A methionine, its long, flexible side chain tipped with sulfur and a methyl group, sits among the helices of our target site. The target is a helix-turn-helix domain-containing protein from Lachnospiraceae, and the binder is a 64-residue miniprotein with two helices.

Target sequence: MDTDTAYQLSDTFIQTAESLSNPDALNELMGRVAYTFAEKVKEARMPVSTDDIIQNAIRFIQQNICEHITVKDVAEHVGFSRSYFSSYFKKSPGFSVNAFIMRCKMEEAKQLLKYTDKSVSIISSYLCFSSQSHFQTAFKKAYGITPLQYRKDSAQQ

Starting binder: NRERIYFEIEELLPVPQSVAKEFKSGGGQSPAAMRIRKRKLRRLIFALAKLLVEIVRMNRDRDR

Predicted structure:
């Protein structure tokens, strides 16, 4: 986020406050102000990289990994068309947005397998895979073993 | 230093109830009380924006 965006957000909230005549509405606006600025502070605390757009995209993907998230959703979040963003992202980290989303889902799956007793079916559904079979195939492709085998290996540690 | 400023801002912003209490102490629902509440809210919004801008500037200077 840049400094102009912070002041534009302030101006928008101030204009909204001026249009309100109901104390309950002002109180609700106060809550929205506090929440919005707290979220912007959290975003601003992240280290600035040489490519803020890529870091913003990575953060969005990580924060939404348990949702049905697409390349289009990420592109819209960072302000690009889907096709432009796909090329832009692949150029910098060297792999596709979809591959990165899959990697993030697989890392979350490892945590769920290791630290919970959730079934493979529940984990697949939680991470919004189209099927348990798709999840198992993707997991084995990423790590060389099935999710159940990974759980067994982790339990013996 | 920069880390202390981050802590101070995070402490202020994650406490919406304390901010709401300060706002609500501004009075009743008369037109005069509404003007006072709006003025307090505008001042708060601007102060939060200034603090956010300082965080963004410090973060950019840190990464140079």
């Amino acid at each position: 986020m840049d400094t102009d965006t912070a002041y534009q957000l302030s101006d928008t909230f101030i204009q909204t406050a001026e249009s309100l005549s109901n104390p309950d509405a002002l109180n609700e606006l106060m809550g929205r102000v506090a929440y919005t600025f707290a979220e912007k502070v959290k975003e601003a605390r992240m280290p600035v990289s040489t490519d803020d757009i890529i870091q913003n995209a990575i953060r969005f993907i990580q924060q939404n990994i348990c949702e049905h998230i697409t390349v289009k959703d990420v592109a819209e979040h960072v302000g690009f068309s889907r096709s432009y963003f796909s090329s832009y992202f692949k150029k910098s980290p060297g792999f596709s947005v979809n591959a990165f989303i899959m990697r993030c889902k697989m890392e979350e799956a490892k945590q769920l397998l290791k630290y919970t007793d959730k079934s493979v079916s529940i984990i697949s559904s939680y991470l919004c895979f189209s099927s348990q079979s798709h999840f198992q195939t993707a997991f084995k492709k990423a790590y060389g073993i099935t999710p159940l085998q990974y759980r067994k290996d982790s339990a013996q540690q | 230093n920069r880390e202390r400023i981050y802590f101070e801002i995070e402490e202020l912003l994650p406490v919406p109830q304390s901010v709401a209490k300060e706002f609500k102490s501004g009075g009743g629902q008369s037109p005069a009380a509404m003007r006072i509440r709006k003025r307090k809210l505008r001042r708060l919004i601007f102060a939060l924006a200034k603090l956010l801008v300082e965080i963004v500037r410090m973060n950019r200077d840190r990464d140079r």

All structures here are computer models, and the effects on binding are predicted from them rather than measured. Each design mutates the best binder so far, called the reference. The first reference is the starting binder, which cannot be placed reliably on the target.

What happens with V to P at position 19, R to N at position 42 and N to F at position 59? Predicted affinity is lower. Neither version has a dependable pose, so there are no contacts to explain the drop.

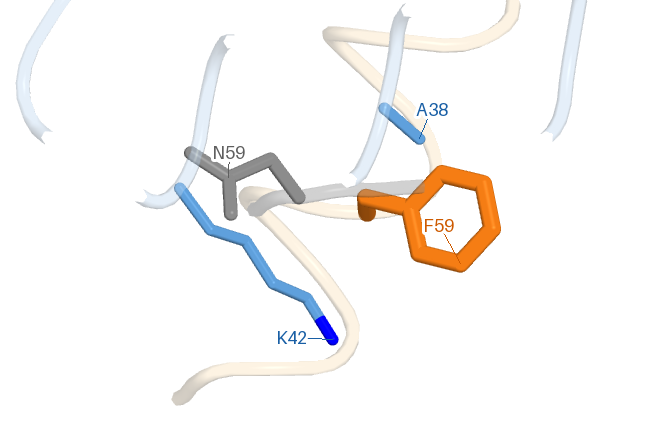
N to F at position 59 near target A38 and K42, with the old binder laid onto the new pose, the old side chain gray, the new one orange and target residues blue. Dashes in these pictures mark polar contacts in a single prediction; some don't hold up in repeat predictions, and the text doesn't count them.

How about P to Y at position 16, V to F at position 56 and N to I at position 59? Predicted binding hardly changes. The binder's placement remains uncertain, and the reference stays.

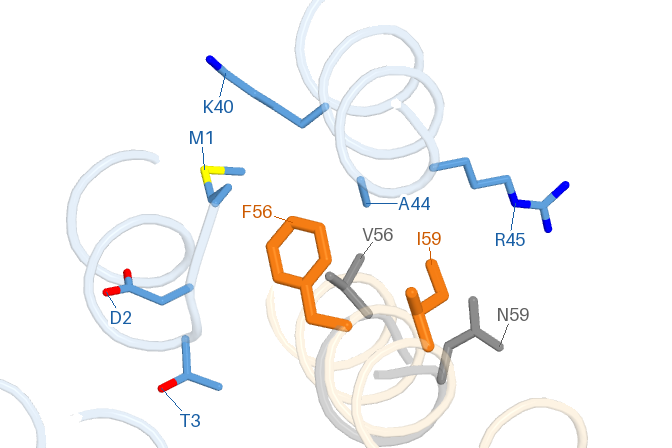
V to F at position 56 and N to I at position 59 with target M1, D2, T3, K40, A44 and R45, the old binder overlaid on the new pose.

What do L to I at position 13, V to F at position 19 and Q to H at position 29 do? They are predicted to improve binding, and this design becomes the reference. A credible pose appears: binder F19 rests against target M30, H29 in the binder's loop meets target P23, and binder I13 grazes target V41. An aromatic ring is a good partner for methionine, though no single mutation can take the credit.

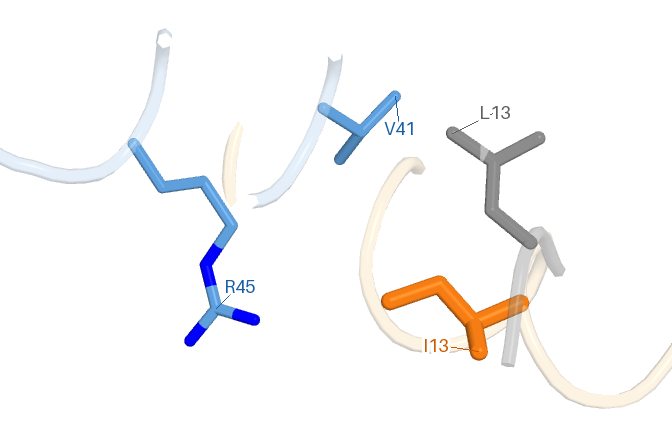
L to I at position 13 with target V41 and R45, the old binder overlaid on the new pose.

What follows from F to Y at position 19, L to F at position 48 and N to H at position 59? Predicted affinity falls, and the pose becomes uncertain. In the reference, binder F19 and L48 lie against target M30 and F37 respectively, while binder N59 hydrogen-bonds to the backbone of target A44. The larger replacements could disturb any of these.

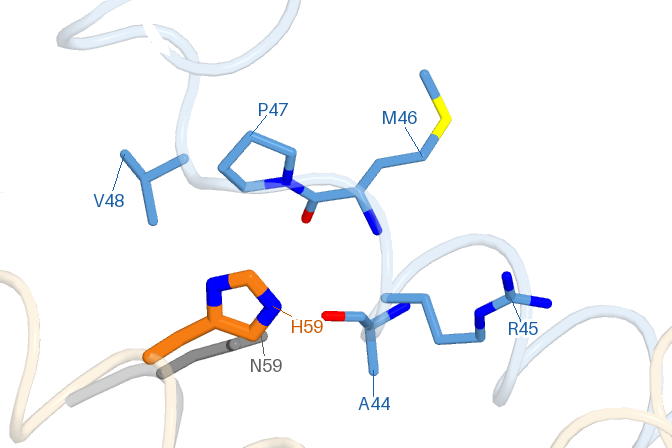
N to H at position 59 with target A44, R45, M46, P47 and V48, the variant overlaid on the earlier pose.

How does the binder fare with R to Y at position 2, E to N at position 3 and I to V at position 45? The set is predicted to impair binding and leaves no reliable pose. Binder R2 and E3 have no lasting contacts in the reference, but I45 nestles among target S10, F13, I14 and V33. Valine, one carbon smaller, may underfill that mostly hydrophobic patch.

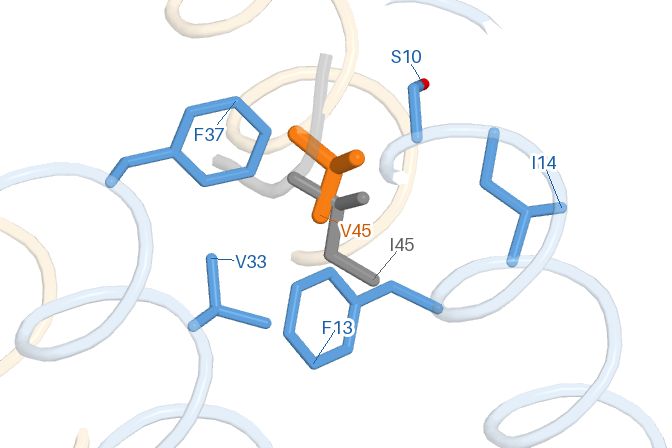
I to V at position 45 with target S10, F13, I14, V33 and F37.

What about I to Y at position 55 alone? Predicted affinity is lower. Binder I55 leans on target V41, and with tyrosine the binder no longer settles convincingly. The larger ring may be hard to accommodate in this version of the interface.

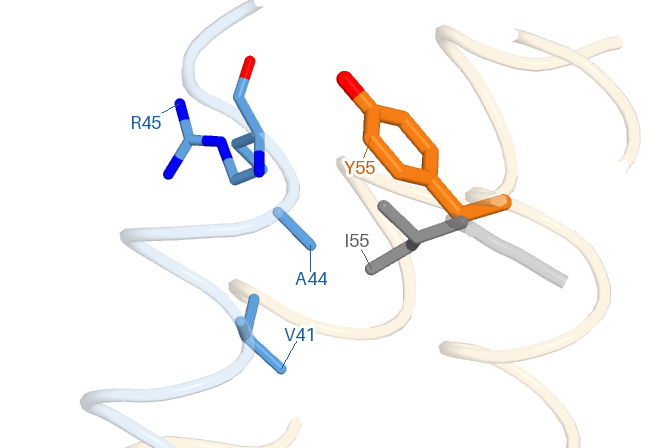
I to Y at position 55 with target V41, A44 and R45, the variant overlaid on the earlier pose.

Does N to L at position 59 make a difference? It is predicted to impair binding, and the placement turns doubtful. Leucine's side chain cannot make the hydrogen bond from binder N59 to the backbone of target A44, which may help steady this reference.

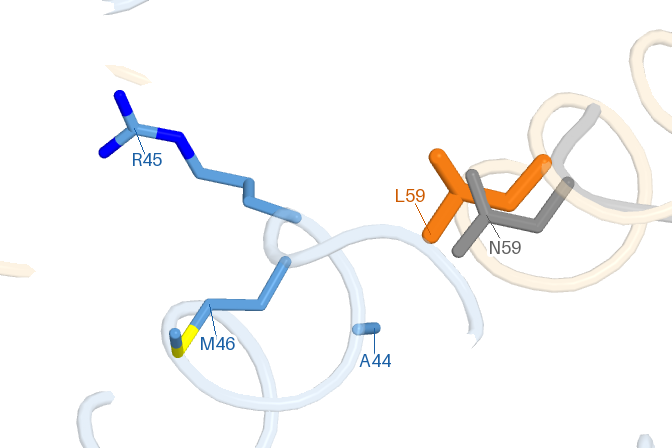
N to L at position 59 with target A44, R45 and M46, the variant overlaid on the earlier pose.

What does a charge reversal, R to E at position 57, do? Predicted affinity is about the same, so the reference stands. Binder R57 only brushes target T3; glutamate sits more snugly against it and the pose shifts, to no evident benefit.

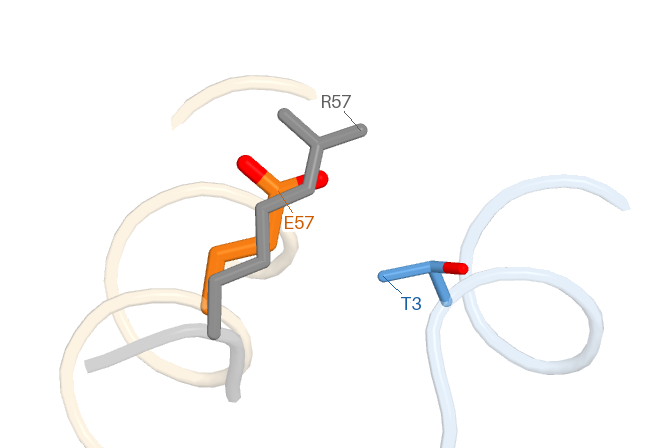
R to E at position 57 with target T3.

How does M to Y at position 34 play out? Predicted affinity drops. Binder M34 fits against target S21, N22, P23 and L26, where a loop meets a helix. Tyrosine leaves the pose unresolved, perhaps because a rigid ring cannot follow that contour as methionine does.

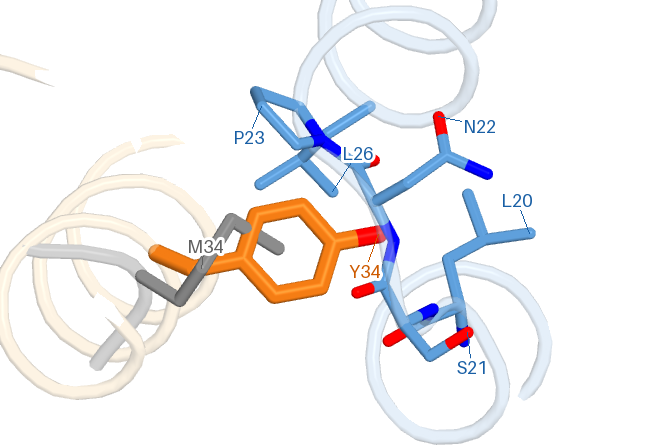
M to Y at position 34 with target L20, S21, N22, P23 and L26, the variant overlaid on the earlier pose.

And R to Q at position 57? Predicted binding is essentially unchanged, and the mutation is not kept. Glutamine skims target T3 as arginine does, while the pose shifts and binder F7 reaches target Q111. Positive, negative and neutral residues fare alike at position 57, suggesting that its charge matters little.

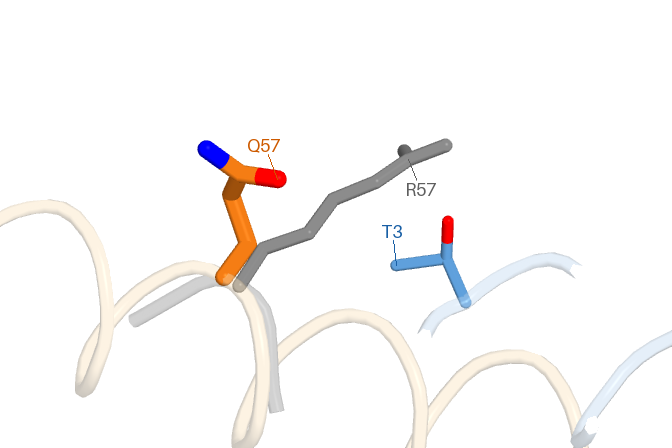
R to Q at position 57 with target T3, the old binder overlaid on the new pose.

What comes of E to R at position 3, K to E at position 24 and L to Q at position 52? Predicted affinity is far lower, with no trustworthy pose. In the reference, binder E3 has no steady partner and K24 just reaches target N27, whereas binder L52 is surrounded by target M1, A6, F37, K40 and V41. A polar amide in that greasy pocket is the likeliest cause, though it is not tested alone.

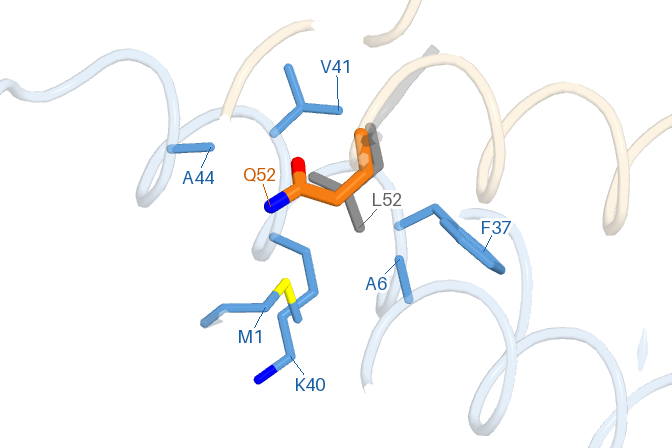
L to Q at position 52 with target M1, A6, F37, K40, V41 and A44, the variant overlaid on the earlier pose.

Where do I to T at position 13, F to H at position 23 and K to L at position 24 lead? They are predicted to impair binding, and the pose loses definition. Binder F23 covers target L26 and N27 in the reference, while binder I13 and K24 make only glancing contacts. Histidine, smaller and more polar, may be a poor substitute against the target's leucine.

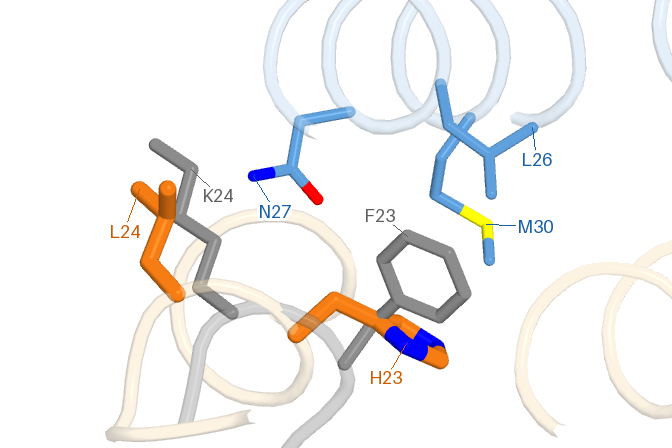
F to H at position 23 and K to L at position 24 with target L26, N27 and M30.

What is the effect of R to W at position 2, F to N at position 7 and K to H at position 38? Predicted affinity declines, and the placement becomes unclear. Of the original binder residues, only K38 has steady contacts, lying along target L26 and hydrogen-bonding to the backbone of target E18 and L20. Histidine probably lacks the reach to do the same.

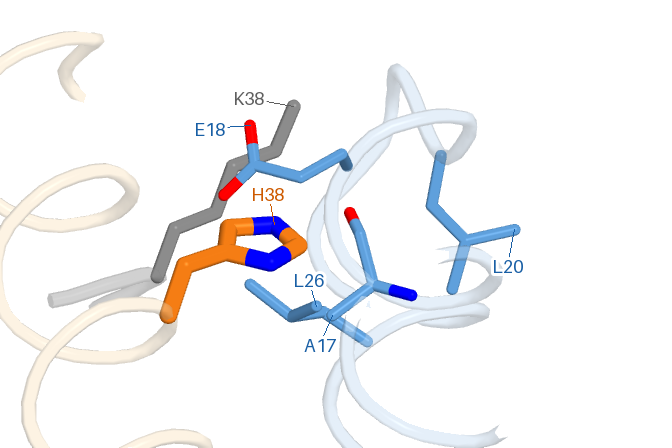
K to H at position 38 with target A17, E18, L20 and L26, the variant overlaid on the earlier pose.

What happens with P to L at position 16, V to A at position 53 and I to Y at position 55? Predicted affinity is higher, making this the new reference. Binder L16 touches target V33 as well as proline's partner A34, binder A53 retains target T3 and Y7, and position 55 trades target V41 for A44 and R45.

As the pose shifts, binder E3 forms a salt bridge with target R45, and binder Y6 and I13 meet target V41 and A38 respectively. Binder M34 loses target N22, and binder L41 loses target L29. Since Y55 alone lowers predicted affinity, its companions may make room for it or outweigh its cost; leucine also generally suits a helix better than proline.

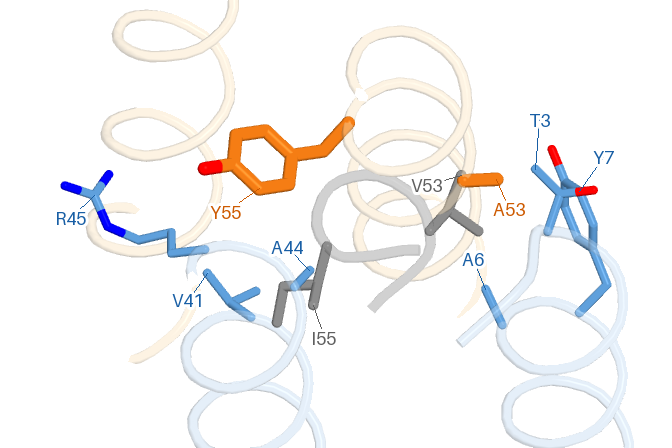
V to A at position 53 and I to Y at position 55 with target T3, A6, Y7, V41, A44 and R45.

How about F to W at position 23, I to T at position 45 and Y to F at position 55? This design is predicted to bind less well. Binder W23 keeps target L26 and M30 but loses N27, binder T45 exchanges target I14 for F37, and binder F55 stays on target A44 and R45. A new hydrogen bond from binder Y6 to target R45 and renewed contact between binder L41 and target L29 do not compensate. Threonine's hydroxyl in a hydrophobic patch is one plausible cost.

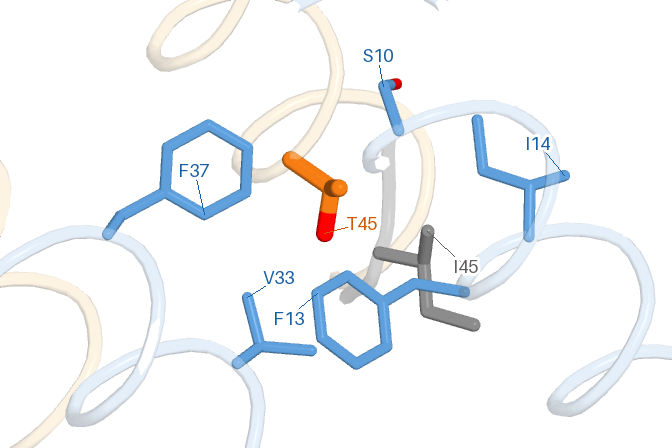
I to T at position 45 with target S10, F13, I14, V33 and F37.

What does R to A at position 37 do? It is predicted to improve binding greatly, and the design becomes the reference. Binder R37 grazes target L26, and alanine lightly touches both L26 and M30. Elsewhere, the backbone of binder A20 gains a hydrogen bond to target N27, and binder Y55 picks up target V41. These modest changes do not fully explain the gain; removing a bulky charge beside hydrophobic residues may let the helices seat better.

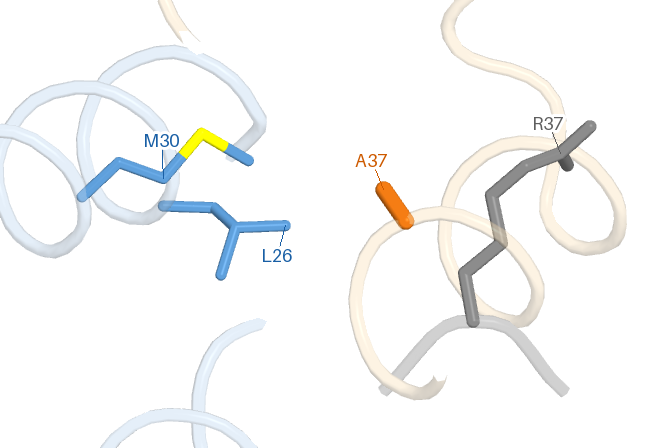
R to A at position 37 with target L26 and M30.

What results from N to G at position 1, A to H at position 20 and I to Y at position 45? Predicted affinity falls steeply, and no convincing pose remains. Binder N1 has no regular contact in the reference, but A20 sits against target M30 while bonding to N27, and binder I45 fills the patch around target F13. Larger rings could crowd either site.

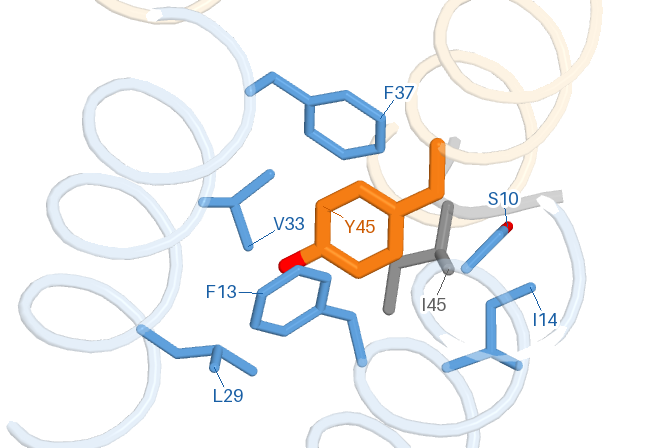
I to Y at position 45 with target S10, F13, I14, L29, V33 and F37.

How do F to R at position 7, V to I at position 56 and N to L at position 59 fare? Predicted affinity holds roughly level, and the reference is retained. Binder position 7 loses a faint contact with target Y143, while position 56 keeps target M1, D2 and T3. Binder L59 rests on target A44 without the hydrogen bond. New hydrogen bonds, from binder Y55 to target R45 and binder R60 to the backbone of target M1, may explain why leucine is tolerated this time.

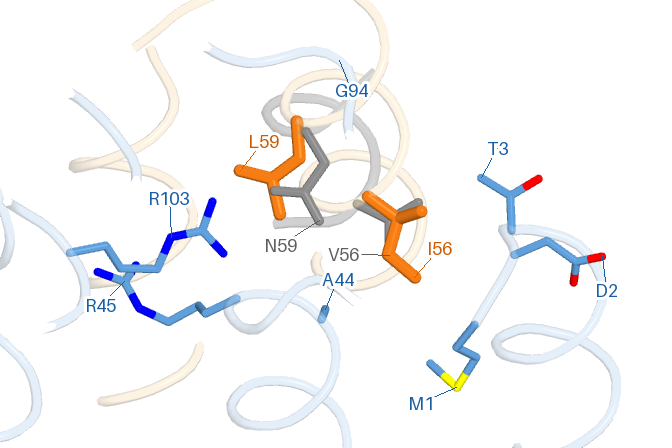
V to I at position 56 and N to L at position 59 with target M1, D2, T3, A44, R45, G94 and R103.

What about Y to D at position 55? The mutation is predicted to impair binding. Binder Y55 spans target V41, A44 and R45, whereas aspartate scarcely reaches A44. Binder L52 and A53 lose target V41 and T3 respectively, and binder N59 loses its hydrogen bond. Binder Y6 gains contacts with target A44 and binder E10 a salt bridge with target R45, but these apparently cannot replace what is lost.

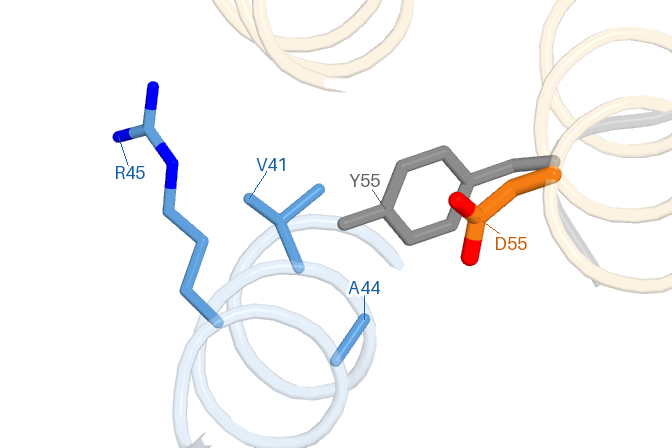
Y to D at position 55 with target V41, A44 and R45.

The best design overall is the one that introduces A37, carrying I13, L16, F19, H29, A53 and Y55 from earlier references. Its modelled interface is confident, and its predicted affinity is far higher than the starting binder's.

Final binder: NRERIYFEIEELIPVLQSFAKEFKSGGGHSPAAMRIAKRKLRRLIFALAKLLAEYVRMNRDRDR

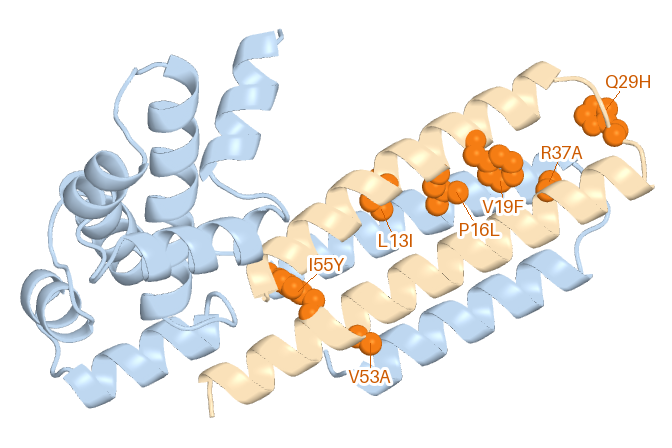
The whole final complex, with the target pale blue, the binder pale orange and side chains that differ from the start as orange spheres.

For this target, the predictions favor a broad hydrophobic face across both binder helices. On the first, L16, F19, a small A20 and F23 gather around the target's methionine M30. On the second, I45 fits beside target F13, binder L48, A49 and L52 cover target F37, and a flexible binder M34 lies by target P23. Polar contacts border this face: binder K38 bonds to the backbone of target A17, E18 and L20, binder N59 to that of target A44, and binder R42 and E3 pair with target E18 and R45 respectively.

Single mutations support alanine over arginine at binder position 37, methionine over tyrosine at 34 and, with L16 and A53 present, tyrosine over aspartate at 55. Position 57 is tolerant, while the preferences at 55 and 59 seem to depend on the rest of the binder. With less certainty, because the mutations come in groups, the predictions argue against polar residues at 45 and 52, a smaller or much larger side chain at 45, bulk at 20 and a shorter replacement for the lysine at 38.